Design review of an antibody Fv against NapD

The target was NapD, a bacterial chaperone associated with periplasmic nitrate reductase. Its site lay on β-strands, with hydrophobic, polar and acidic side chains side by side. The structures and outcomes described here were all computed, so any effect on binding is a prediction rather than a measurement.

Target sequence: MNISGVVVHTLPENAAALQEQIAALAGVEVHATQDDGRMVITIEDTPEIGPAETLMQVQNLPGVLSAAMIYNYCDE

Starting Fv: VH: QVQLVESGPALVKPTQTLTLTCSFSGFSVSIDEMDVSWIRQPPGKALEWLALILIQNFKSYSSSLKTRLTISKDTSKSQVVLTMTNMDPVDTATYYCARMAQLETGTPLTADLWGRGTLVTVSS VL: QPVLTQPPSASGTPGQRVTISCSGSSSNPRILGISWYQQVPGTAPKLLIYGNTKRPSGVPDRFSGSKSATSASLAISGLQSEDEADYYCAALVVGDGLAYVFGGGTKLTVL

Predicted complex (target, then binder):
């Protein structure tokens, strides 16, 4: 298991729509949201792309102000 | 070298609001660069996690207590603040703050540095 | 909500090896690695093990952690009287939010 925890910050008015777009990305789950447009997501590896590429896809979504890694966990 | 110190009242009456602060000291360390948790321990009982505030200002709370808890950072004073409303004698405990850190790539956040704790007694 | 279960007590004699188990609820939340804390009575907890098996600097190698699919163990070899303490497992969990969860603790008695 290889999981990265990420805080995504969006404008509050965009949060619901971006949450849906972010959750639709392969290997991504949304776990918690906050009223100020912040959310916690996890990013897992997929067979096609790694977590760094997925994080860049999140960062590049229109309306995303920032996406920063909190931790990563690798089960060995 | 970072030290964490909890401060707040030793005695609180039932129904009052508890405010605790976690202060840190150590050169070249900012509260904005730390993830911080509050944890409590009633006398003779287990540790209970209360709340977490991340560097990115995301806040998370114990599900059973979340309606009573507020965590925040006061950057101007280099403090993390916990507020707990409607105190009851069962909330009598030692309250700790702890730094949450990823100590090695591939490992999760852990409480690697703890304050000494502050005993809060809730009694009439 | 997620529960980490530990035996309430354990015991051993000096020089023996003792293990303390930690098992998670099988429900929902993902448990992201187990940490272990030692708490000597009257003091704050101290981190012994993180990431299931890793020791921070200053922790003797007679403390070791291991993990299986749903449970973890702390082993203390060469048991010493100073090891008499409370031991807690804990984990960062995700699922219905983000949380840190402690086990109920194990009181270790050195006979």
């Amino acid at each position: 298991m290889n999981i990265s925890g990420v805080v995504v910050h969006t404008l509050p008015e965009n949060a619901a729509a971006l949450q849906e777009q972010i959750a639709a990305l392969a290997g991504v789950e949304v776990h918690a949201t906050q009223d100020d447009g912040r959310m916690v997501i996890t990013i897992e590896d997929t067979p096609e792309i790694g977590p760094a590429e997925t994080l860049m896809q999140v960062q590049n979504l229109p309306g995303v102000l920032s996406a920063a890694m909190i931790y990563n966990y690798c089960d060995e | 070298q970072v030290q964490l110190v909890e401060s707040g009242p030793a005695l609180v009456k039932p129904t009052q609001t508890l405010t605790l602060t976690c202060s840190f000291s150590g050169f070249s360390v900012s509260i904005d660069e730390m993830d911080v948790s509050w944890i409590r321990q009633p006398p003779g009982k287990a540790l209970e996690w209360l709340a977490l505030i991340l560097i990115q200002n995301f806040k998370s709370y114990s599900s059973s207590l979340k309606t009573r808890l507020t965590i925040s950072k006061d950057t101007s004073k280099s403090q993390v603040v916990l507020t707990m409303t409607n105190m009851d004698p069962v909330d009598t405990a030692t309250y700790y703050c702890a730094r949450m850190a990823q100590l090695e790539t591939g490992t999760p956040l852990t409480a690697d540095l703890w304050g000494r704790g502050t005993l809060v007694t809730v009694s009439s | 909500q997620p529960v980490l279960t530990q035996p309430p007590s354990a015991s051993g004699t000096p020089g023996q090896r003792v293990t303390i188990s930690c098992s998670g609820s099988s429900s929902n939340p993902r448990i992201l690695g187990i940490s272990w804390y030692q708490q000597v009575p009257g003091t704050a907890p101290k981190l012994l093990i993180y990431g299931n098996t890793k020791r921070p600097s200053g922790v003797p190698d007679r403390f070791s952690g291991s993990k299986s699919a749903t449970s973890a163990s702390l082993a203390i070899s060469g048991l010493q009287s100073e090891d008499e303490a409370d031991y807690y497992c804990a984990a960062l969990v995700v699922g219905d939010g983000l949380a840190y969860v402690f086990g109920g603790g194990t009181k270790l008695t050195v006979l």

Numbering is sequential along each chain. Binder residues are marked HC (heavy chain) or LC (light chain), and unmarked residues belong to the target. Each step was compared with the parent, the best design up to that point.

At the start, CDR-H2 lay against V7, I70 and the stretch from A32 to V40, while CDR-H3 ran along Y71 to C74. The light chain touched H31, Y71 and Y73 and formed salt bridges with E29, E44 and D75.

Step 1, HC F58L + LC G33F, gave a much poorer predicted binder. In CDR-H2, the ring of HC F58 had rested against V7, A32, T33, Q34, R38, M39 and V40, while LC G33 in CDR-L1 had only grazed Y73. The variant could not be placed reliably on the target, so its contacts were unknown. Either the missing ring or the added bulk could have been responsible.

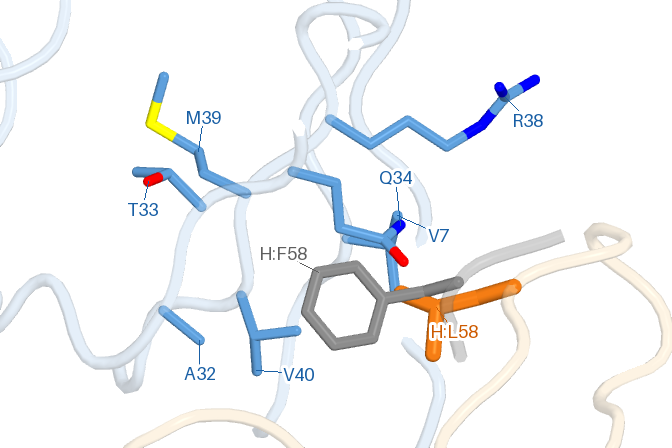
HC F58L near V7, Q34 and V40, with the old side chain gray, the new one orange and target residues blue. Only one of the repeated predictions is pictured each time, with dashes for its possible hydrogen bonds; the description keeps to bonds found in a majority of the models.

Step 2, HC F58Y + HC G106Y + HC L109I, was expected to be a weaker binder. HC Y58 kept only V7, Q34 and V40, perhaps because its hydroxyl shifted the ring. In CDR-H3, HC Y106 leaned on N72 and C74 but lost the glycine's backbone hydrogen bond with C74, and HC I109 hardly reached Y71, where leucine had sat. Backbone bonds to Q34 and H31 also disappeared, leaving several possible causes.

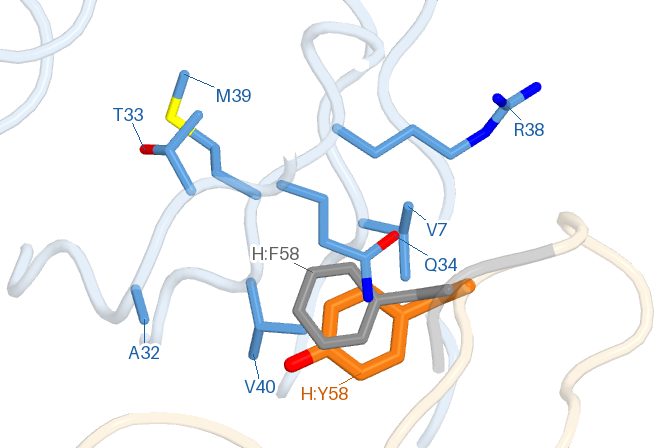
HC F58Y with the target patch around V7, Q34 and V40.

Step 3, HC N57D + HC P108G, produced a better predicted binder and became the parent. HC D57 in CDR-H2 gave up a backbone hydrogen bond to Q34, and nearby HC Q56 gained contact with A68. In CDR-H3, HC G108 traded the proline's contact with Y73 for a backbone-to-backbone hydrogen bond with N72. Glycine has the amide hydrogen that proline lacks and bends more freely, which plausibly helped the loop pair with the target strand, although neither edit was tested alone.

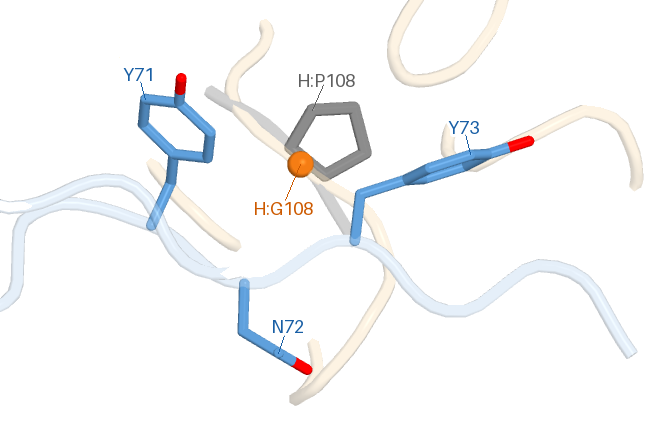
HC P108G beside Y71, N72 and Y73.

Step 4 introduced HC G106R + HC T107Q, and the result was a poorer predicted binder. Both CDR-H3 positions kept their backbone pairing, with C74 and N72 respectively. HC R106 added side-chain contact with C74 but dropped the glycine's hydrogen bond to N72. The longer polar side chains seemed to offer little to a loop that held on through its main chain.

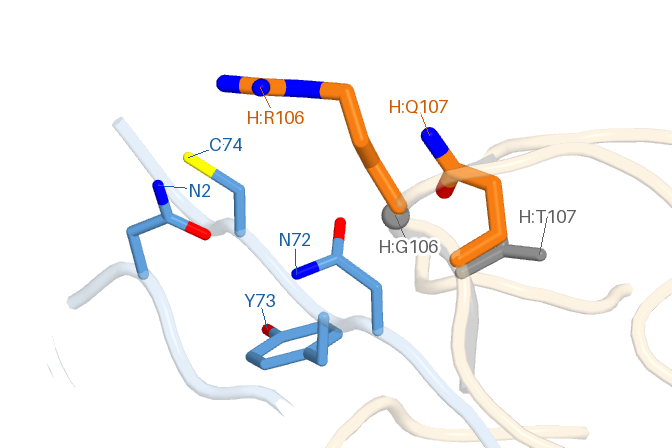
HC G106R + HC T107Q alongside N72, Y73 and C74.

With HC D35N + HC G108P in step 5, the design was expected to be a far weaker binder. Position HC 35 in CDR-H1 only brushed I70, before and after. The proline regained Y73 but forfeited the backbone bond with N72, and a hydrogen bond from HC Q102 to N72 did not make up for the changes. This suggested that strand pairing was worth more here than contact with the tyrosine.

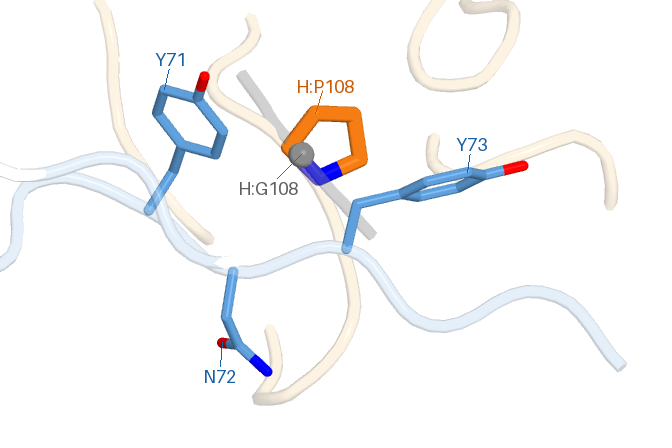
HC G108P next to Y71, N72 and Y73.

Step 6, HC G106L + HC L109R, yielded a poorer predicted binder. HC L106 retained the glycine's backbone bonds and also nestled against N72, Y73 and C74. HC R109 exchanged hydrophobic contact with Y71 for a hydrogen bond to the I70 backbone. Placing a charge where leucine had covered an aromatic ring may have been costly, as may stiffening the loop.

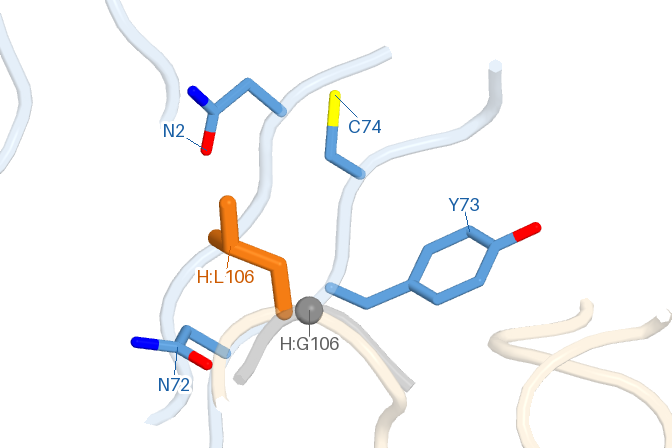
HC G106L facing N72, Y73 and C74.

Step 7 paired HC G108Y + LC L98V and was expected to be a much weaker binder. HC G108 had bonded to the N72 backbone, and LC L98 in CDR-L3 had touched V40. No dependable bound structure emerged for the variant. A tyrosine may have crowded the strand pairing, or the shorter valine may have fallen short of V40.

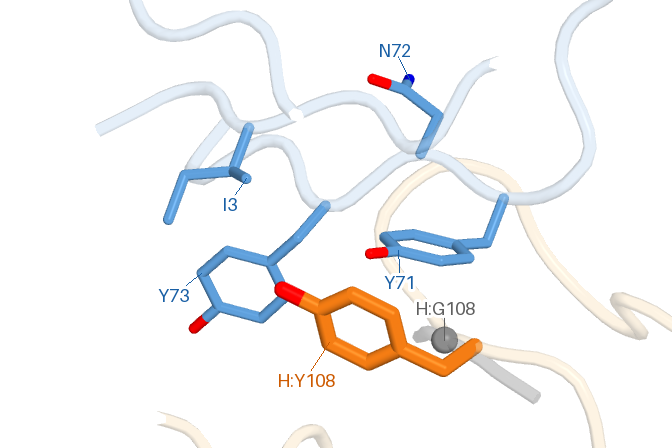
HC G108Y near I3, Y71, N72 and Y73.

Step 8, HC G106R + LC G97L, made a poorer predicted binder. This time HC R106 preserved the backbone bonds to N72 and C74 while its side chain lay against C74. In CDR-L3, LC L97 lost the glycine's backbone pairing with H31 and merely skimmed A32, and HC F58 slipped off T33. The light-chain loop may have needed glycine to bring its backbone close enough.

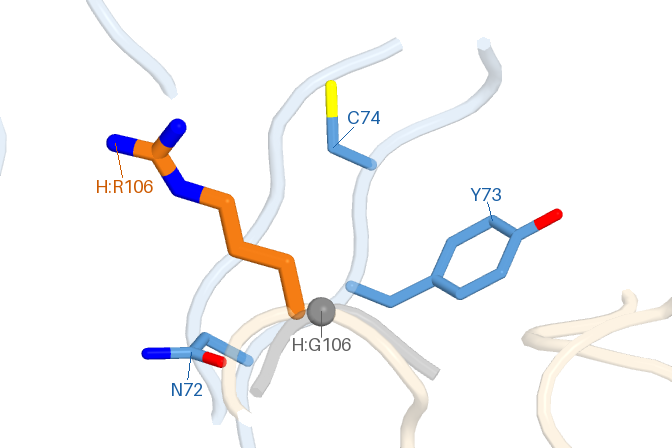
HC G106R beside N72, Y73 and C74.

In step 9, HC D35E + LC G97H gave a far poorer predicted binder. HC E35 remained at the fringe of I70, while HC L54 lost its hold on that residue. Like leucine, histidine at LC 97 gave up the backbone bond with H31 for a faint touch on A32. The same loss with such different side chains pointed to a preference for glycine, though the HC edit may have added to the damage.

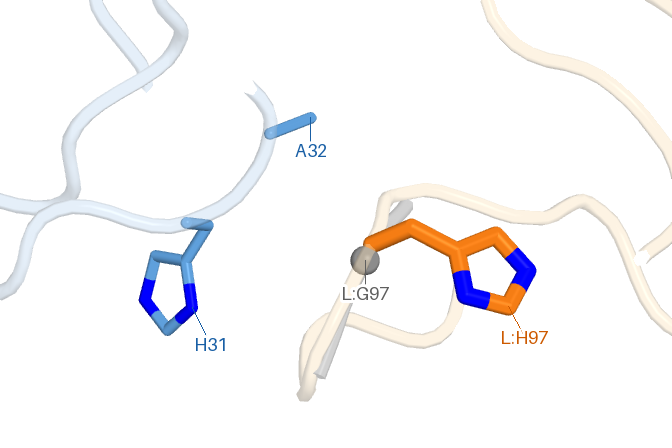
LC G97H next to H31 and A32.

Step 10, HC F58L + HC T107I, was expected to be a considerably weaker binder. HC I107 kept the backbone bond with N72, but HC L58 reached only V7, Q34 and V40, leaving A32, T33, R38 and M39. HC Q56 moved from A68 to I70, and HC D57 came close to the like charge of the target's D36. Leucine apparently could not fill the space of the flat ring, and the surrounding loop seemed to shift.

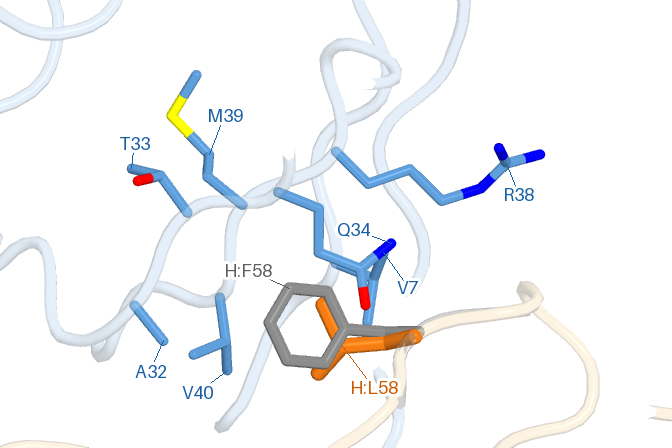
HC F58L among V7, Q34, V40 and neighboring target residues.

Step 11 brought HC I55Y + HC T105S, a better predicted binder that was carried forward. In CDR-H2, HC I55 had rested on I70, whereas the tyrosine hydrogen-bonded to the M69 backbone. Beside it, HC Q56 gained bonds to the A68 and M69 backbones, and HC D57 recovered the bond to Q34. In CDR-H3, HC S105 bonded to N72, which threonine had scarcely reached, although HC T107 lost its pairing there. Better use of the strand's polar groups was a plausible reason, and either edit could have contributed.

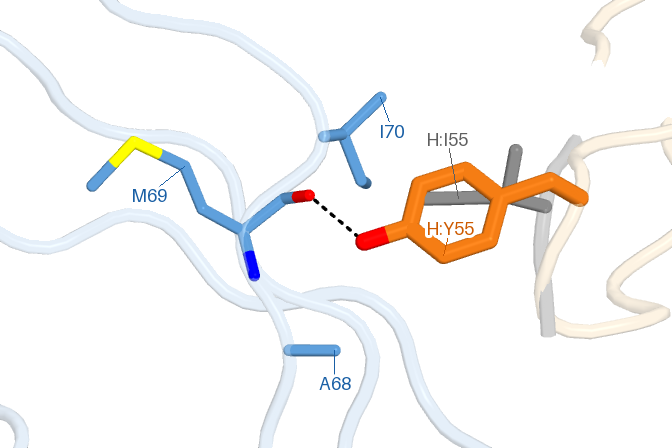
HC I55Y beside A68, M69 and I70.

The edits of step 12, HC M100L + HC G108P + LC P29I, led to a much poorer predicted binder. Neither HC 100 in CDR-H3 nor LC 29 in CDR-L1 touched the target consistently, before or after. Proline at HC 108 again swapped the N72 backbone bond for contact with Y73. HC T107 resumed pairing with N72, but HC S105 lost its bond there and HC Q56 its bond to A68. The echo of step 5 made the proline the leading suspect.

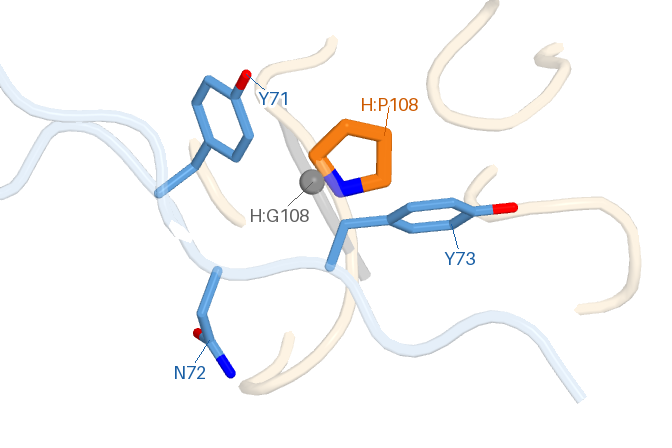
HC G108P alongside Y71, N72 and Y73.

Step 13, HC F58Y + HC G106Y, was expected to be a far weaker binder. HC Y58 again retreated to V7, Q34 and V40, and the bonds from HC Y55 to M69, HC Q56 to A68 and HC S105 to N72 disappeared. HC Y106 kept its backbone bonds and added contact with N72, Y73 and C74, so the more visible damage lay in CDR-H2. That patch appeared to have little room for a hydroxyl.

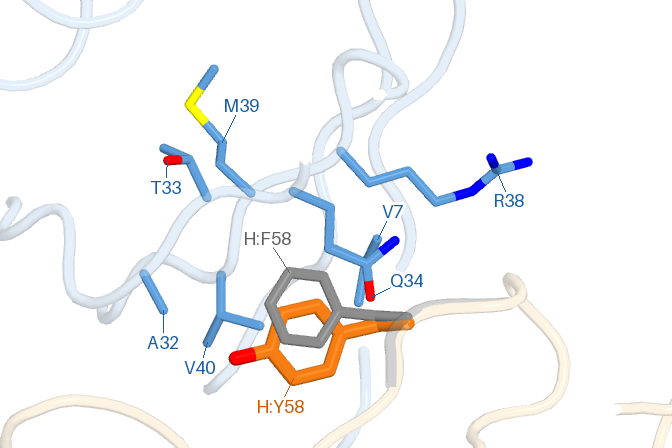
HC F58Y facing V7, Q34, V40 and the surrounding patch.

Step 14 combined HC F58W + LC G33P and was a much poorer predicted binder. Tryptophan touched all the residues that phenylalanine had, and LC P33 made firmer contact with Y73 than glycine, so the edited positions did not explain the result. Elsewhere, CDR-H2 lost hydrogen bonds to M69, A68 and Q34. The larger ring may have displaced that loop, or proline may have strained CDR-L1.

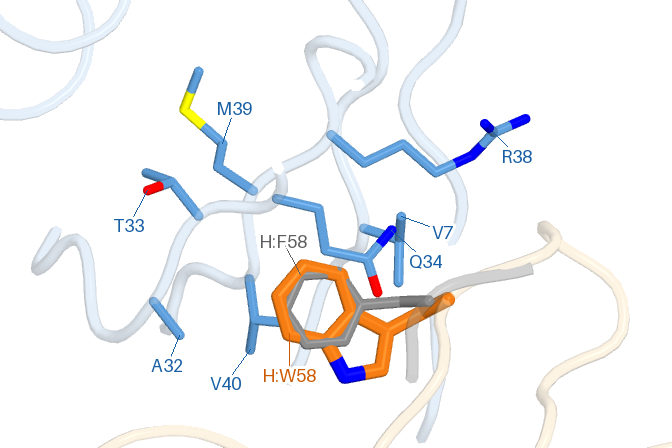
HC F58W against V7, A32, T33, Q34, R38, M39 and V40.

Step 15, LC L32I + LC G33D, was expected to be a weaker binder. LC I32 held Y71 and Y73 as leucine had, and LC D33 pressed on Y73. Neighboring CDR-H3 rearranged: HC G108 lost its pairing with N72 while HC G106 and HC T107 took it up, and HC Q102 left Y71. The CDR-L1 edits may have disturbed the heavy-chain loop, and an aspartate against an aromatic ring may have been poorly solvated.

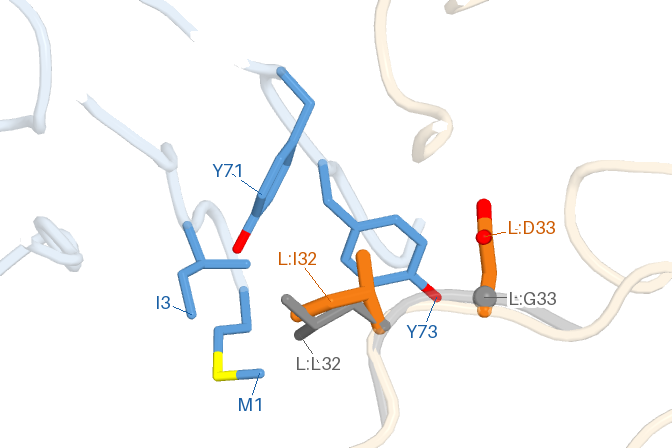
LC L32I + LC G33D near M1, I3, Y71 and Y73.

Step 16, HC D35N + HC M100L + LC N28K, gave a better predicted binder and replaced the parent. In CDR-L1, LC N28 had made no lasting target contact, but lysine formed a salt bridge with E29, the likeliest source of the gain. HC N35 only brushed I70 and HC L100 stayed off the target, though either could have helped indirectly. HC Y55 took over I70 from HC L54, and HC Q56 lost its bonds to A68 and M69. The presence of both HC edits in this design strengthened the case against the proline in steps 5 and 12.

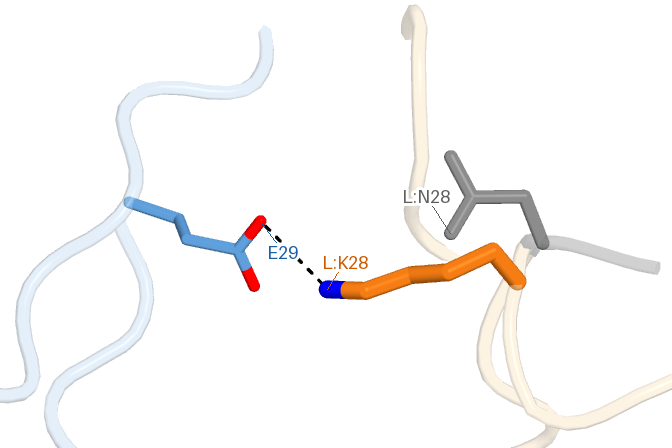
LC N28K beside E29.

Step 17, HC F58L + LC G33I, returned a far poorer predicted binder. HC L58 held only V7, M39 and V40, while HC Y55 left I70 and HC Q56 left A68. LC I33 settled against Y73, but LC R30 lost I3 as LC L32 moved onto it. As in step 10, leucine covered less of the patch than phenylalanine, and extra contact with Y73 did not rescue the design.

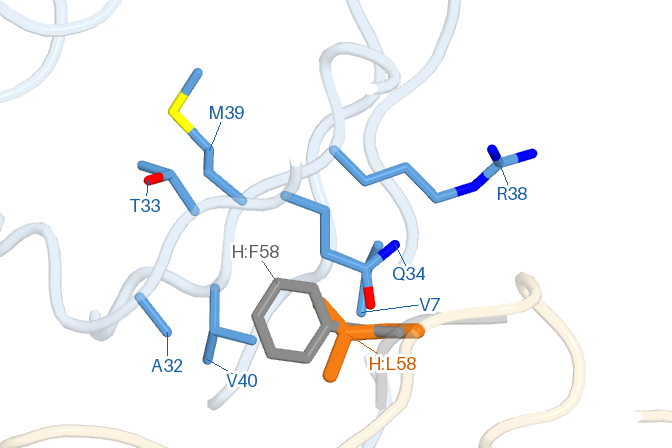
HC F58L near V7, M39, V40 and adjacent target residues.

Step 18, HC Y55I + HC G108P, was expected to be a much weaker binder. HC I55 lay on I70 as the tyrosine had, but HC Q56 lost A68 and HC D57 lost its bond to Q34, hinting that tyrosine helped position CDR-H2. HC P108 once more touched Y73 in place of bonding to N72. Both reversions could have contributed.

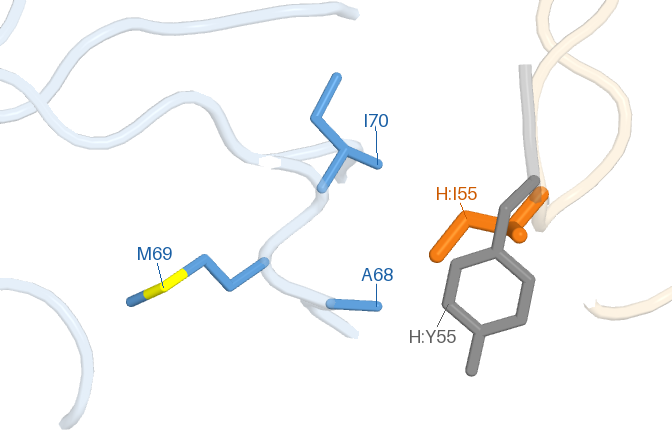
HC Y55I next to A68, M69 and I70.

The best design overall came from step 16 and carried HC D35N + HC I55Y + HC N57D + HC M100L + HC T105S + HC P108G + LC N28K. It was a far better predicted binder than the start, and its interface was modelled with confidence.

Final Fv: VH: QVQLVESGPALVKPTQTLTLTCSFSGFSVSIDEMNVSWIRQPPGKALEWLALILYQDFKSYSSSLKTRLTISKDTSKSQVVLTMTNMDPVDTATYYCARLAQLESGTGLTADLWGRGTLVTVSS VL: QPVLTQPPSASGTPGQRVTISCSGSSSKPRILGISWYQQVPGTAPKLLIYGNTKRPSGVPDRFSGSKSATSASLAISGLQSEDEADYYCAALVVGDGLAYVFGGGTKLTVL

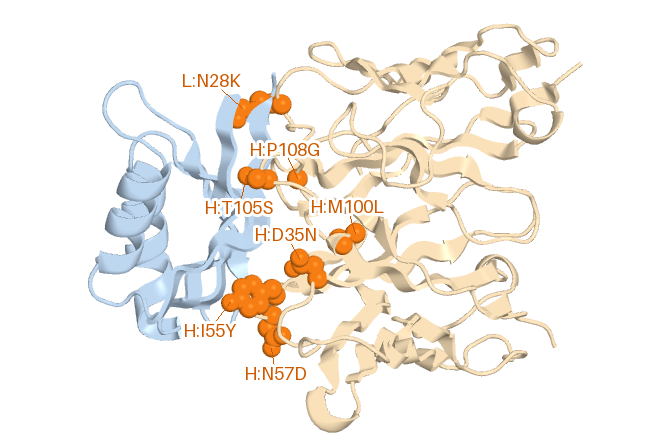
The whole final complex, with the target pale blue, the binder pale orange and side chains that differ from the start as orange spheres.

Since edits always came in groups, the preferences rested on recurring patterns. The predictions favored phenylalanine at HC 58, spanning V7, A32 to Q34 and R38 to V40, with the CDR-H2 backbone bonded to Q34 and R38. They also favored tyrosine at HC 55 over I70, beside HC Q56 on A68. Along N72 to C74 they favored backbone bonding through glycines at HC 106 and HC 108, and at H31 through glycine at LC 97. The best design covered Y71 with leucines at HC 109, LC 32 and LC 92, and met the acidic E29, E44 and D75 with basic side chains at LC 28, LC 30 and LC 67.

The predictions argued against leucine, tyrosine or tryptophan at HC 58, proline or tyrosine at HC 108, and isoleucine or arginine at HC 109. Every design that added a side chain at HC 106, LC 33 or LC 97 was also a poorer predicted binder, even when it touched more of the target. Overall, they favored a snug aromatic anchor, loops free to pair with the target's strands, and positive charge facing its acidic residues.